# A nanobody against a bacterial antirestriction protein

The nanobody covers a patch of the antirestriction protein where a stretch near the N-terminus, the end of a helix with its following loop, and the face of several strands come together.

Target: MDRAHSSVNSLLEQAACIVRRSKETAGTLEPTESYKRGQIEELISFADSNGLWIDFNNLSVIYLDKGGENEVFYDGAATVYKLNNFEYAGDNLENFFIRITAHNKFFSNVPYQMIGFAYNSLHEFCAVLIQPHIKAEREATEDEITDYMQALGFEMDYLDEYHNDQYEVFDAVPNNVLYGIDGDLYFIDTQIRLKG

Starting nanobody: QVQLQESGGGLVQAGGSLRLSCAASGSISSFDTIGWYRQAPGKEREFVAGIILGTITTYADSVKGRFTISRDNDTVYLQMNSLKPEDTAVYYCAADEEIVGFIESGMAYWGQGTQVTVSS

Folding the sequences together gives this model.
């Protein structure tokens, strides 16, 4: 079985391509303008055309929490669902896809998978992501986080921020990092962006 | 090479039920995306129902509430209830090892189809 015969990339890659092309088509914007609205319109069209709307009424899930960007549900077993409203992507949804891709590169023990789209309880358009539910003993300590990030090749800046040659990592703090019952660290909600 | 095979089609009266099955020559659990499609005579093939990672389901508006997709370790099912004459079509199972959309070009593996005929 050879995945290379497929002409179609994963859903995450397809959505990333759509937002990149939307920006390229829009061209250079004025300083006060944003690519975000046009990118969302393209993703809505993509979801409509490709059967990508997730109906949470058909899922056996429990509401857990709602923050600034995510509405979070749990299936009672292995899976956490996050409806991400792109709030922290700023003017350009490419920032969201760069973040998810980099997260999966550096924190591969708690990877995101994109499964579709939905509207959240505030009727905001969201990407639907899943992650493994982590059975945790406690939050990680600051020293444990620093050691882990340095082992990944990052240097610490100020106030628990990290960088390497290509990326900057934010919010790598104890309330976003779980110490699993297996003794590993799980970074569940960090922010990642390209340098510069 | 992976092969998909549908079964369970047939002739049924309007208002009746059928259950379709899709089996793979390997394990069906190796596929992250599995979908059912149908093609009526003279029409384009259309998405009917899909299942992602064995648990997350989605449905075309025309079948929502009447059809249910499910999976066990070996087989994907499409339970079709309250059947209507417009449900008459060849039904196809399709699958992909990755999470993909349900457009036809996104699915790497296809079954040969099973006929469903709903008499009025």

Structures and binding effects here are computed predictions, with no experimental measurements behind them. Numbering is sequential along each chain, and residues belong to the binder unless labelled as the target's. Each variant is made from, and compared with, the parent sequence, meaning the best design so far.

## CDR3 and CDR2 across the helix end and strands

When p.Ile56Leu, p.Ile99Asn and p.Tyr109Lys are introduced, the predicted complex is far weaker. In the parent, Ile56 rests on target Tyr81 and Ile115, while Ile99 pairs its backbone with target Leu11 and packs against target Leu11, Gln113 and Ile115. Tyr109 has no stable contact. The variant cannot be placed reliably; polar asparagine plausibly suits this largely hydrophobic patch poorly, though its effect is not isolated.

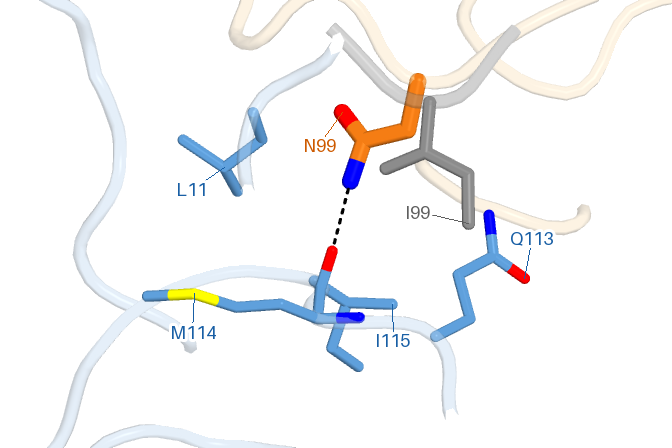
The p.Ile99Asn change near target Leu11, Gln113 and Ile115, with the old side chain gray, the new one orange and target residues blue. In every panel, a dashed line is a polar contact in that particular model; the description keeps to bonds found in a majority of the models.

Modelling places p.His103's introduction (p.Ile103His), together with p.Gly106Asn, above the parent sequence. His103 keeps isoleucine's packing on target Asn50 and adds a hydrogen bond between their backbones. Where Gly106 only grazed target Val8, Asn106 also hydrogen-bonds to target Asn50. Polar partners seem to suit this helix end, and both changes are carried forward.

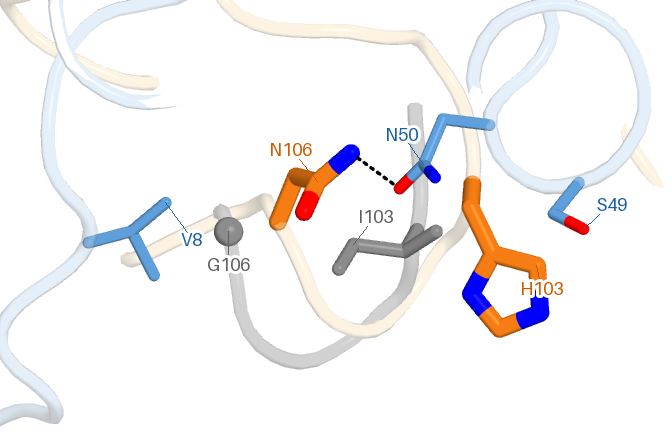
The p.Ile103His and p.Gly106Asn changes beside target Val8, Ser49 and Asn50.

For the binder carrying p.Ile99Phe, p.Gly101Met, p.Asn106Leu and p.Ala108Pro, predicted association is strongly disfavored. No convincing pose emerges. Leucine cannot reproduce Asn106's side-chain hydrogen bond, phenylalanine may crowd target Gln113 and Ile115, and replacing glycine or adding proline could distort the loop.

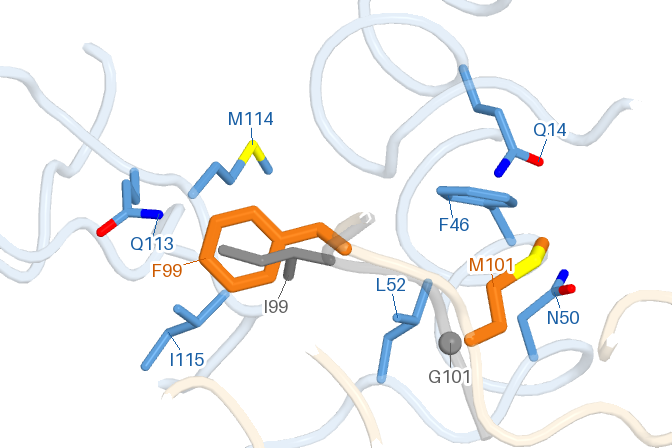
The p.Ile99Phe and p.Gly101Met changes on the parent's pose, near target Asn50, Leu52, Gln113 and Ile115.

For p.Thr58Asp, p.Glu98Arg, p.His103Gly and p.Asn106Ala, the computed call is far worse. The binder's position becomes uncertain. The side chains at 103 and 106 that engaged target Asn50 are stripped back, and the charge beside target Ser10 is reversed; either could contribute.

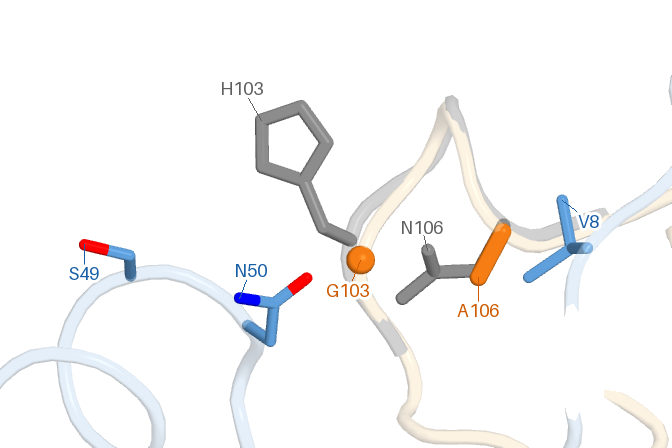
The p.His103Gly and p.Asn106Ala changes on the parent's pose, near target Val8 and Asn50.

I expect p.Gly101His with p.Ala108Val to weaken binding greatly. Gly101 only brushes target Asn50 and Leu52, and Ala108 target His5, so lost contacts do not explain why no reliable complex appears. The loop may need glycine's small size or backbone freedom.

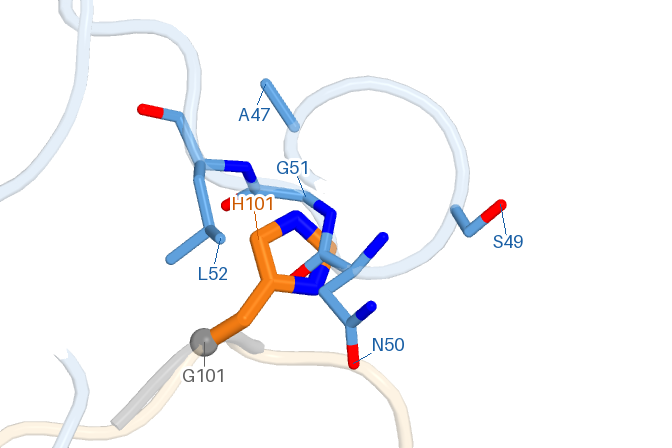
The p.Gly101His change on the parent's pose, near target Asn50, Gly51 and Leu52.

What p.Leu53Thr, p.Ile56Trp, p.Phe102Asn and p.Ser105Trp do to predicted binding is weaken it sharply. The model finds no dependable placement. Tryptophan may be too bulky for Ile56's seat on target Tyr81 and Ile115. Phe102 bonds to target Asn50 through its backbone, so any cost there may come through loop shape.

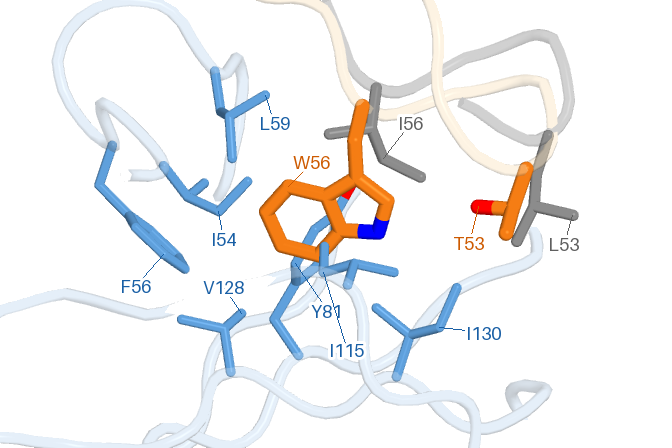
The p.Ile56Trp and p.Leu53Thr changes on the parent's pose, near target Tyr81, Ile115 and Ile130.

## The base of CDR3 and the target's N-terminal stretch

With p.Glu98Tyr, p.Ala108Phe and p.Tyr109Gln introduced, the modelled complex is weaker. Glu98 packed against target Ser10, whereas Tyr98 merely skims target Ser7. Phe108 makes fuller contact with target His5 than alanine did, and Gln109 loses tyrosine's faint touch there. The new packing apparently does not repay the losses.

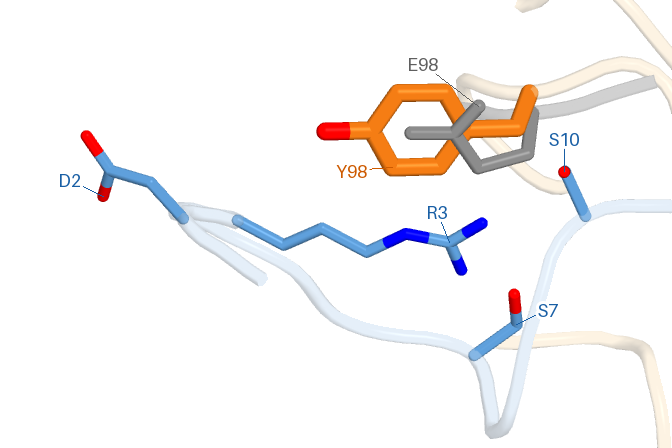
The p.Glu98Tyr change near target Ser7 and Ser10.

The prediction puts p.Asp96Met, p.Ala108Phe and p.Tyr109Gln above the parent sequence. Asp96 had no stable partner, but Met96 lies against target Ser6 and Val8. Phe108 also meets target Ser6, while Gln109 stays unengaged. Asn106 gains a hydrogen bond to target Gln14, although Lys64 loses its salt bridge to target Asp55, and His103 its packing and backbone pairing with target Asn50. Comparison with the previous variant points to gaining Met96, keeping Glu98, or both; a flexible nonpolar chain should suit valine better than a carboxylate does. All three changes are kept.

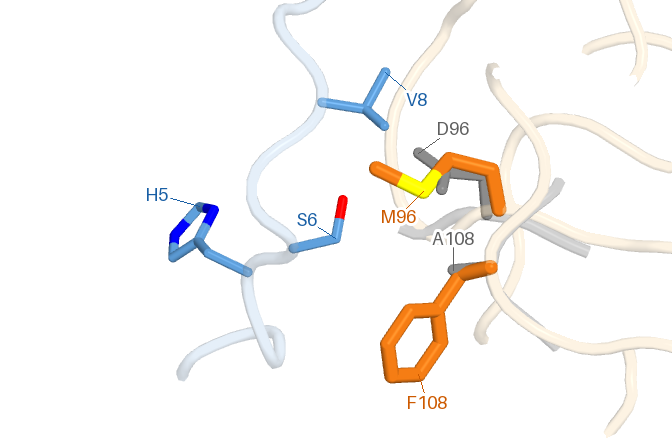
The p.Asp96Met and p.Ala108Phe changes beside target His5, Ser6 and Val8.

## CDR2 on the strands

With p.Thr55Ile, p.Ile56Arg and p.Thr57Tyr, computed association is heavily disfavored. Both threonines made only light contact, whereas Ile56 sat on target Ile54 and Ile115. A charge on that hydrophobic surface is a likely problem, but there is no trustworthy pose to check.

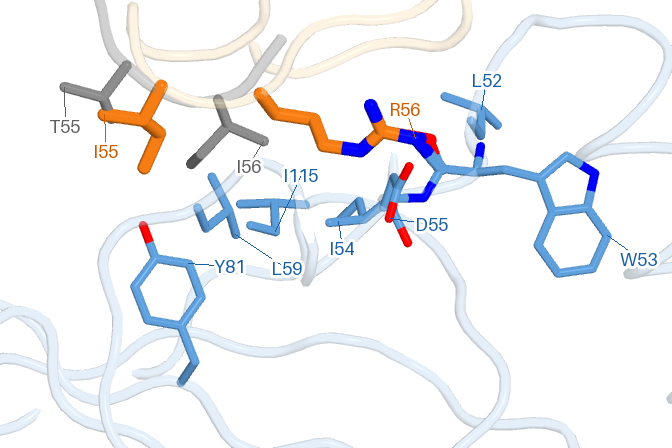
The p.Ile56Arg and p.Thr55Ile changes on the parent's pose, near target Ile54, Leu59, Tyr81 and Ile115.

## From the target's N-terminus to the helix end

On p.Glu97Gln and p.Val100Leu, the predicted verdict is much worse. In the parent, Glu97 packs and hydrogen-bonds with target Arg3, and Val100 lightly touches target Val8 through Leu11. These modest changes leave the binding mode unresolved, perhaps because a charge attraction disappears or leucine needs more room.

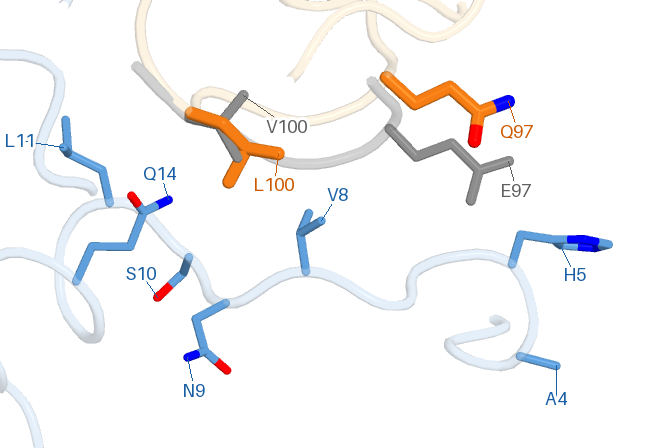
The p.Val100Leu and p.Glu97Gln changes near target His5, Val8, Ser10 and Leu11.

My expectation is that p.Asp32Tyr, p.Thr58Ser and p.Glu97Asp weaken binding substantially. In CDR1, Tyr32 trades a salt bridge with target Arg3 for packing on target Met1, and the shorter Asp97 scarcely reaches that arginine. Ser58 gains a hydrogen bond to the backbone of target Gly51, apparently too little to offset the loosened hold on the arginine.

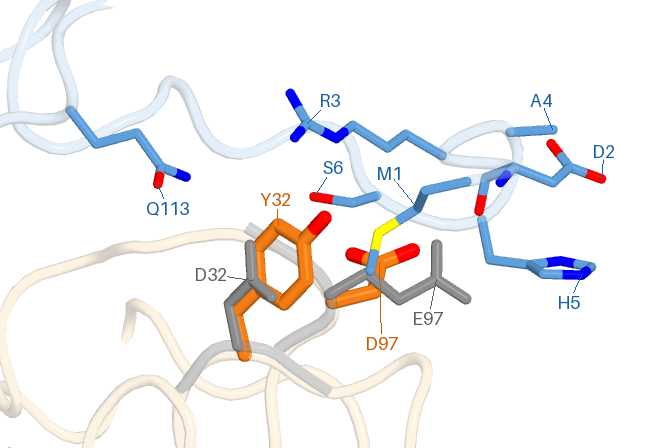
The p.Glu97Asp and p.Asp32Tyr changes near target Met1, Asp2 and Arg3.

The computed effect of p.Glu98Tyr, p.His103Ile, p.Ser105Gly and p.Phe108Ala is to strengthen binding. Tyr98 retains the packing on target Ser10, adds packing on target Val8 and hydrogen-bonds to that valine's backbone. Ile103 packs against target Asn50 in place of histidine's hydrogen bond, and Gly105, like serine, just grazes target Val8. Ala108 gives up target Ser6, and Glu97 stops packing on target Arg3. Tyr98 sat differently in the earlier, weaker variant, so its fit probably depends on neighbours such as Met96. All four changes are carried forward.

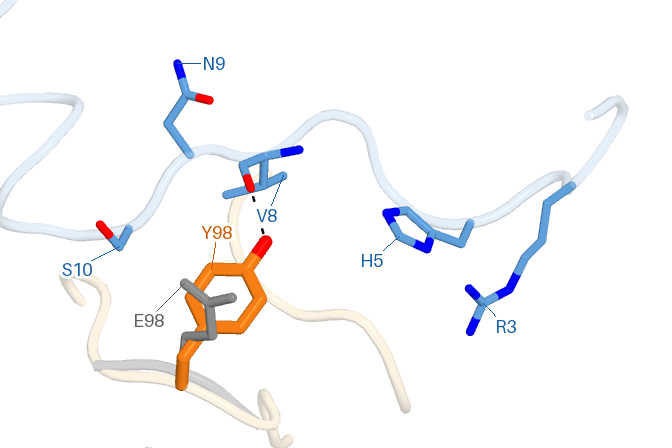
The p.Glu98Tyr change beside target Val8, Asn9 and Ser10.

Once p.Ile52Tyr, p.Leu53Phe and p.Tyr98Leu are introduced, the predicted complex is much weaker. Its geometry is unsettled. Leucine lacks the ring and hydroxyl that tyrosine offered near target Val8, and the larger CDR2 residues may crowd target Ile115, which their predecessors only brushed.

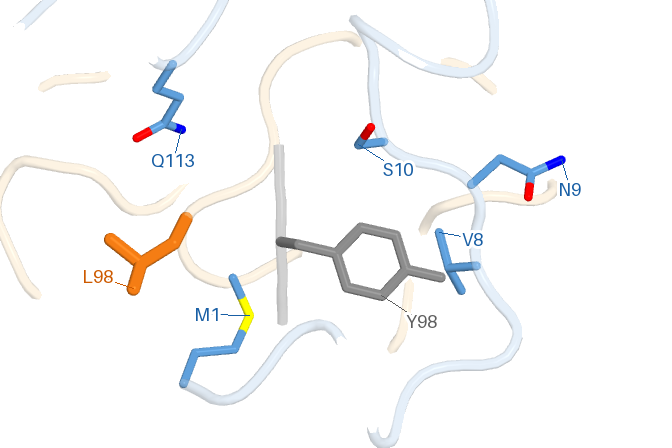
The p.Tyr98Leu change near target Val8 and Ser10.

Modelling ranks p.Thr57Asn, p.Tyr98Phe, p.Val100Asn and p.Phe102Ser far below the parent sequence. The binder shifts: Phe98 lacks the bond to target Val8 and settles on target Ser10, Leu11 and Leu52, taking over Ile99's backbone pairing. Asn100 bonds to target Gln113, while Ser102 leaves target Asn50 and Gly51, where Phe47 now packs. Ile56 loses target Ile115 and Met96 loses target Val8, suggesting that the new contacts replace better ones.

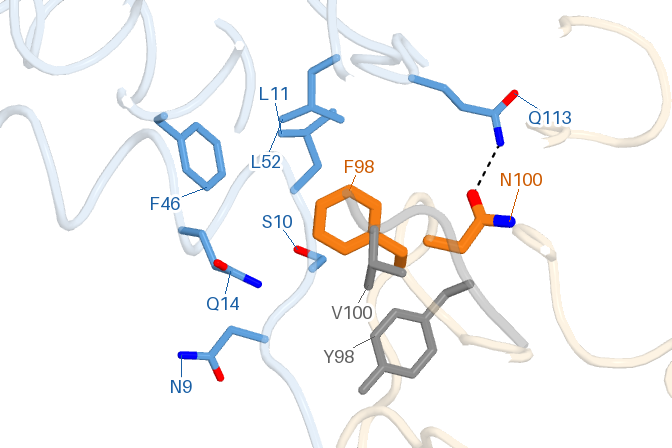
The p.Tyr98Phe and p.Val100Asn changes near target Ser10, Leu11, Leu52 and Gln113.

For the binder with p.Thr58Gly, p.Met96Asn and p.Ile103Arg, modelled association is strongly disfavored. No clear docking results. Nonpolar side chains that lay on target Val8 and Asn50 become polar or charged, plausibly sacrificing that packing.

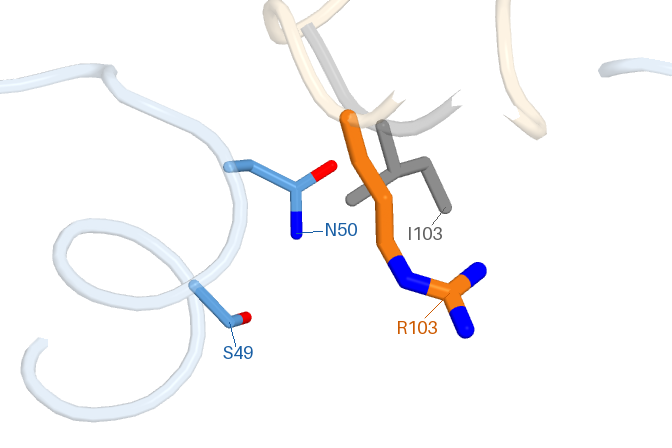
The p.Ile103Arg change on the parent's pose, near target Ser49 and Asn50.

For p.Val100Ser and p.Asn106Asp, the predicted call is far worse. Asn106 packed on target Val8 and bonded to target Gln14; aspartate adds charge and removes the amide donor. Serine takes away nonpolar surface near target Leu11 and Leu52. Either might explain why the variant has no well-defined pose.

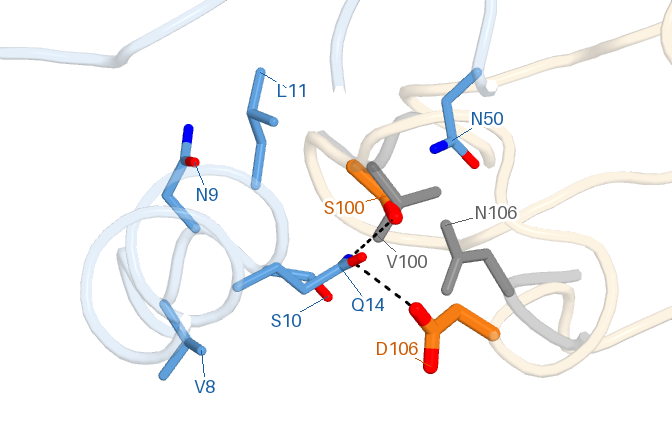
The p.Val100Ser and p.Asn106Asp changes near target Val8, Leu11 and Gln14.

## The interface as a whole

The best design carries p.Asp96Met, p.Glu98Tyr, p.Ser105Gly, p.Gly106Asn and p.Tyr109Gln. It is predicted to bind far better than the start, with a confidently modelled interface.

Final nanobody: QVQLQESGGGLVQAGGSLRLSCAASGSISSFDTIGWYRQAPGKEREFVAGIILGTITTYADSVKGRFTISRDNDTVYLQMNSLKPEDTAVYYCAAMEYIVGFIEGNMAQWGQGTQVTVSS

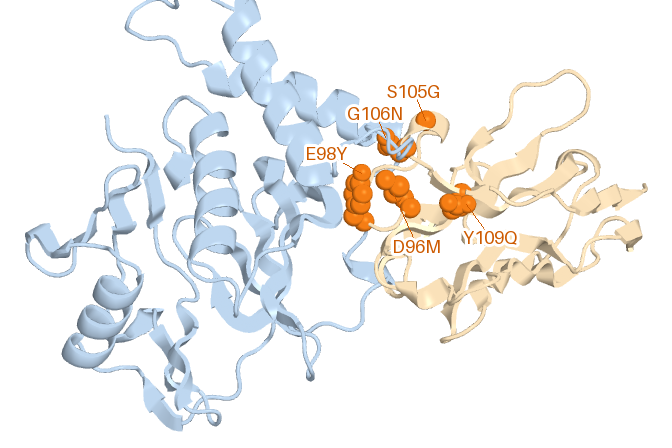
The final complex, with the target pale blue, the binder pale orange and side chains that differ from the start as orange spheres.

The predictions favor compact hydrophobic residues, Ile56 and Ile99, on target Ile115, with backbone pairing from Ile99 to target Leu11 and from Phe102 to target Asn50. Around target Val8 they favor nonpolar Met96, an aromatic hydrogen-bond donor in Tyr98, and a neutral amide, Asn106, reaching target Gln14. Position 103 accommodates isoleucine or histidine beside target Asn50.

They also favor keeping Asp32 and Glu97 near target Arg3, and Val100 and Gly101 within the loop. They argue against charge or extra bulk at 56, polar or aromatic replacements at 99, and losing the amide at 106. Because the changes came in groups, these preferences for individual positions remain inferences.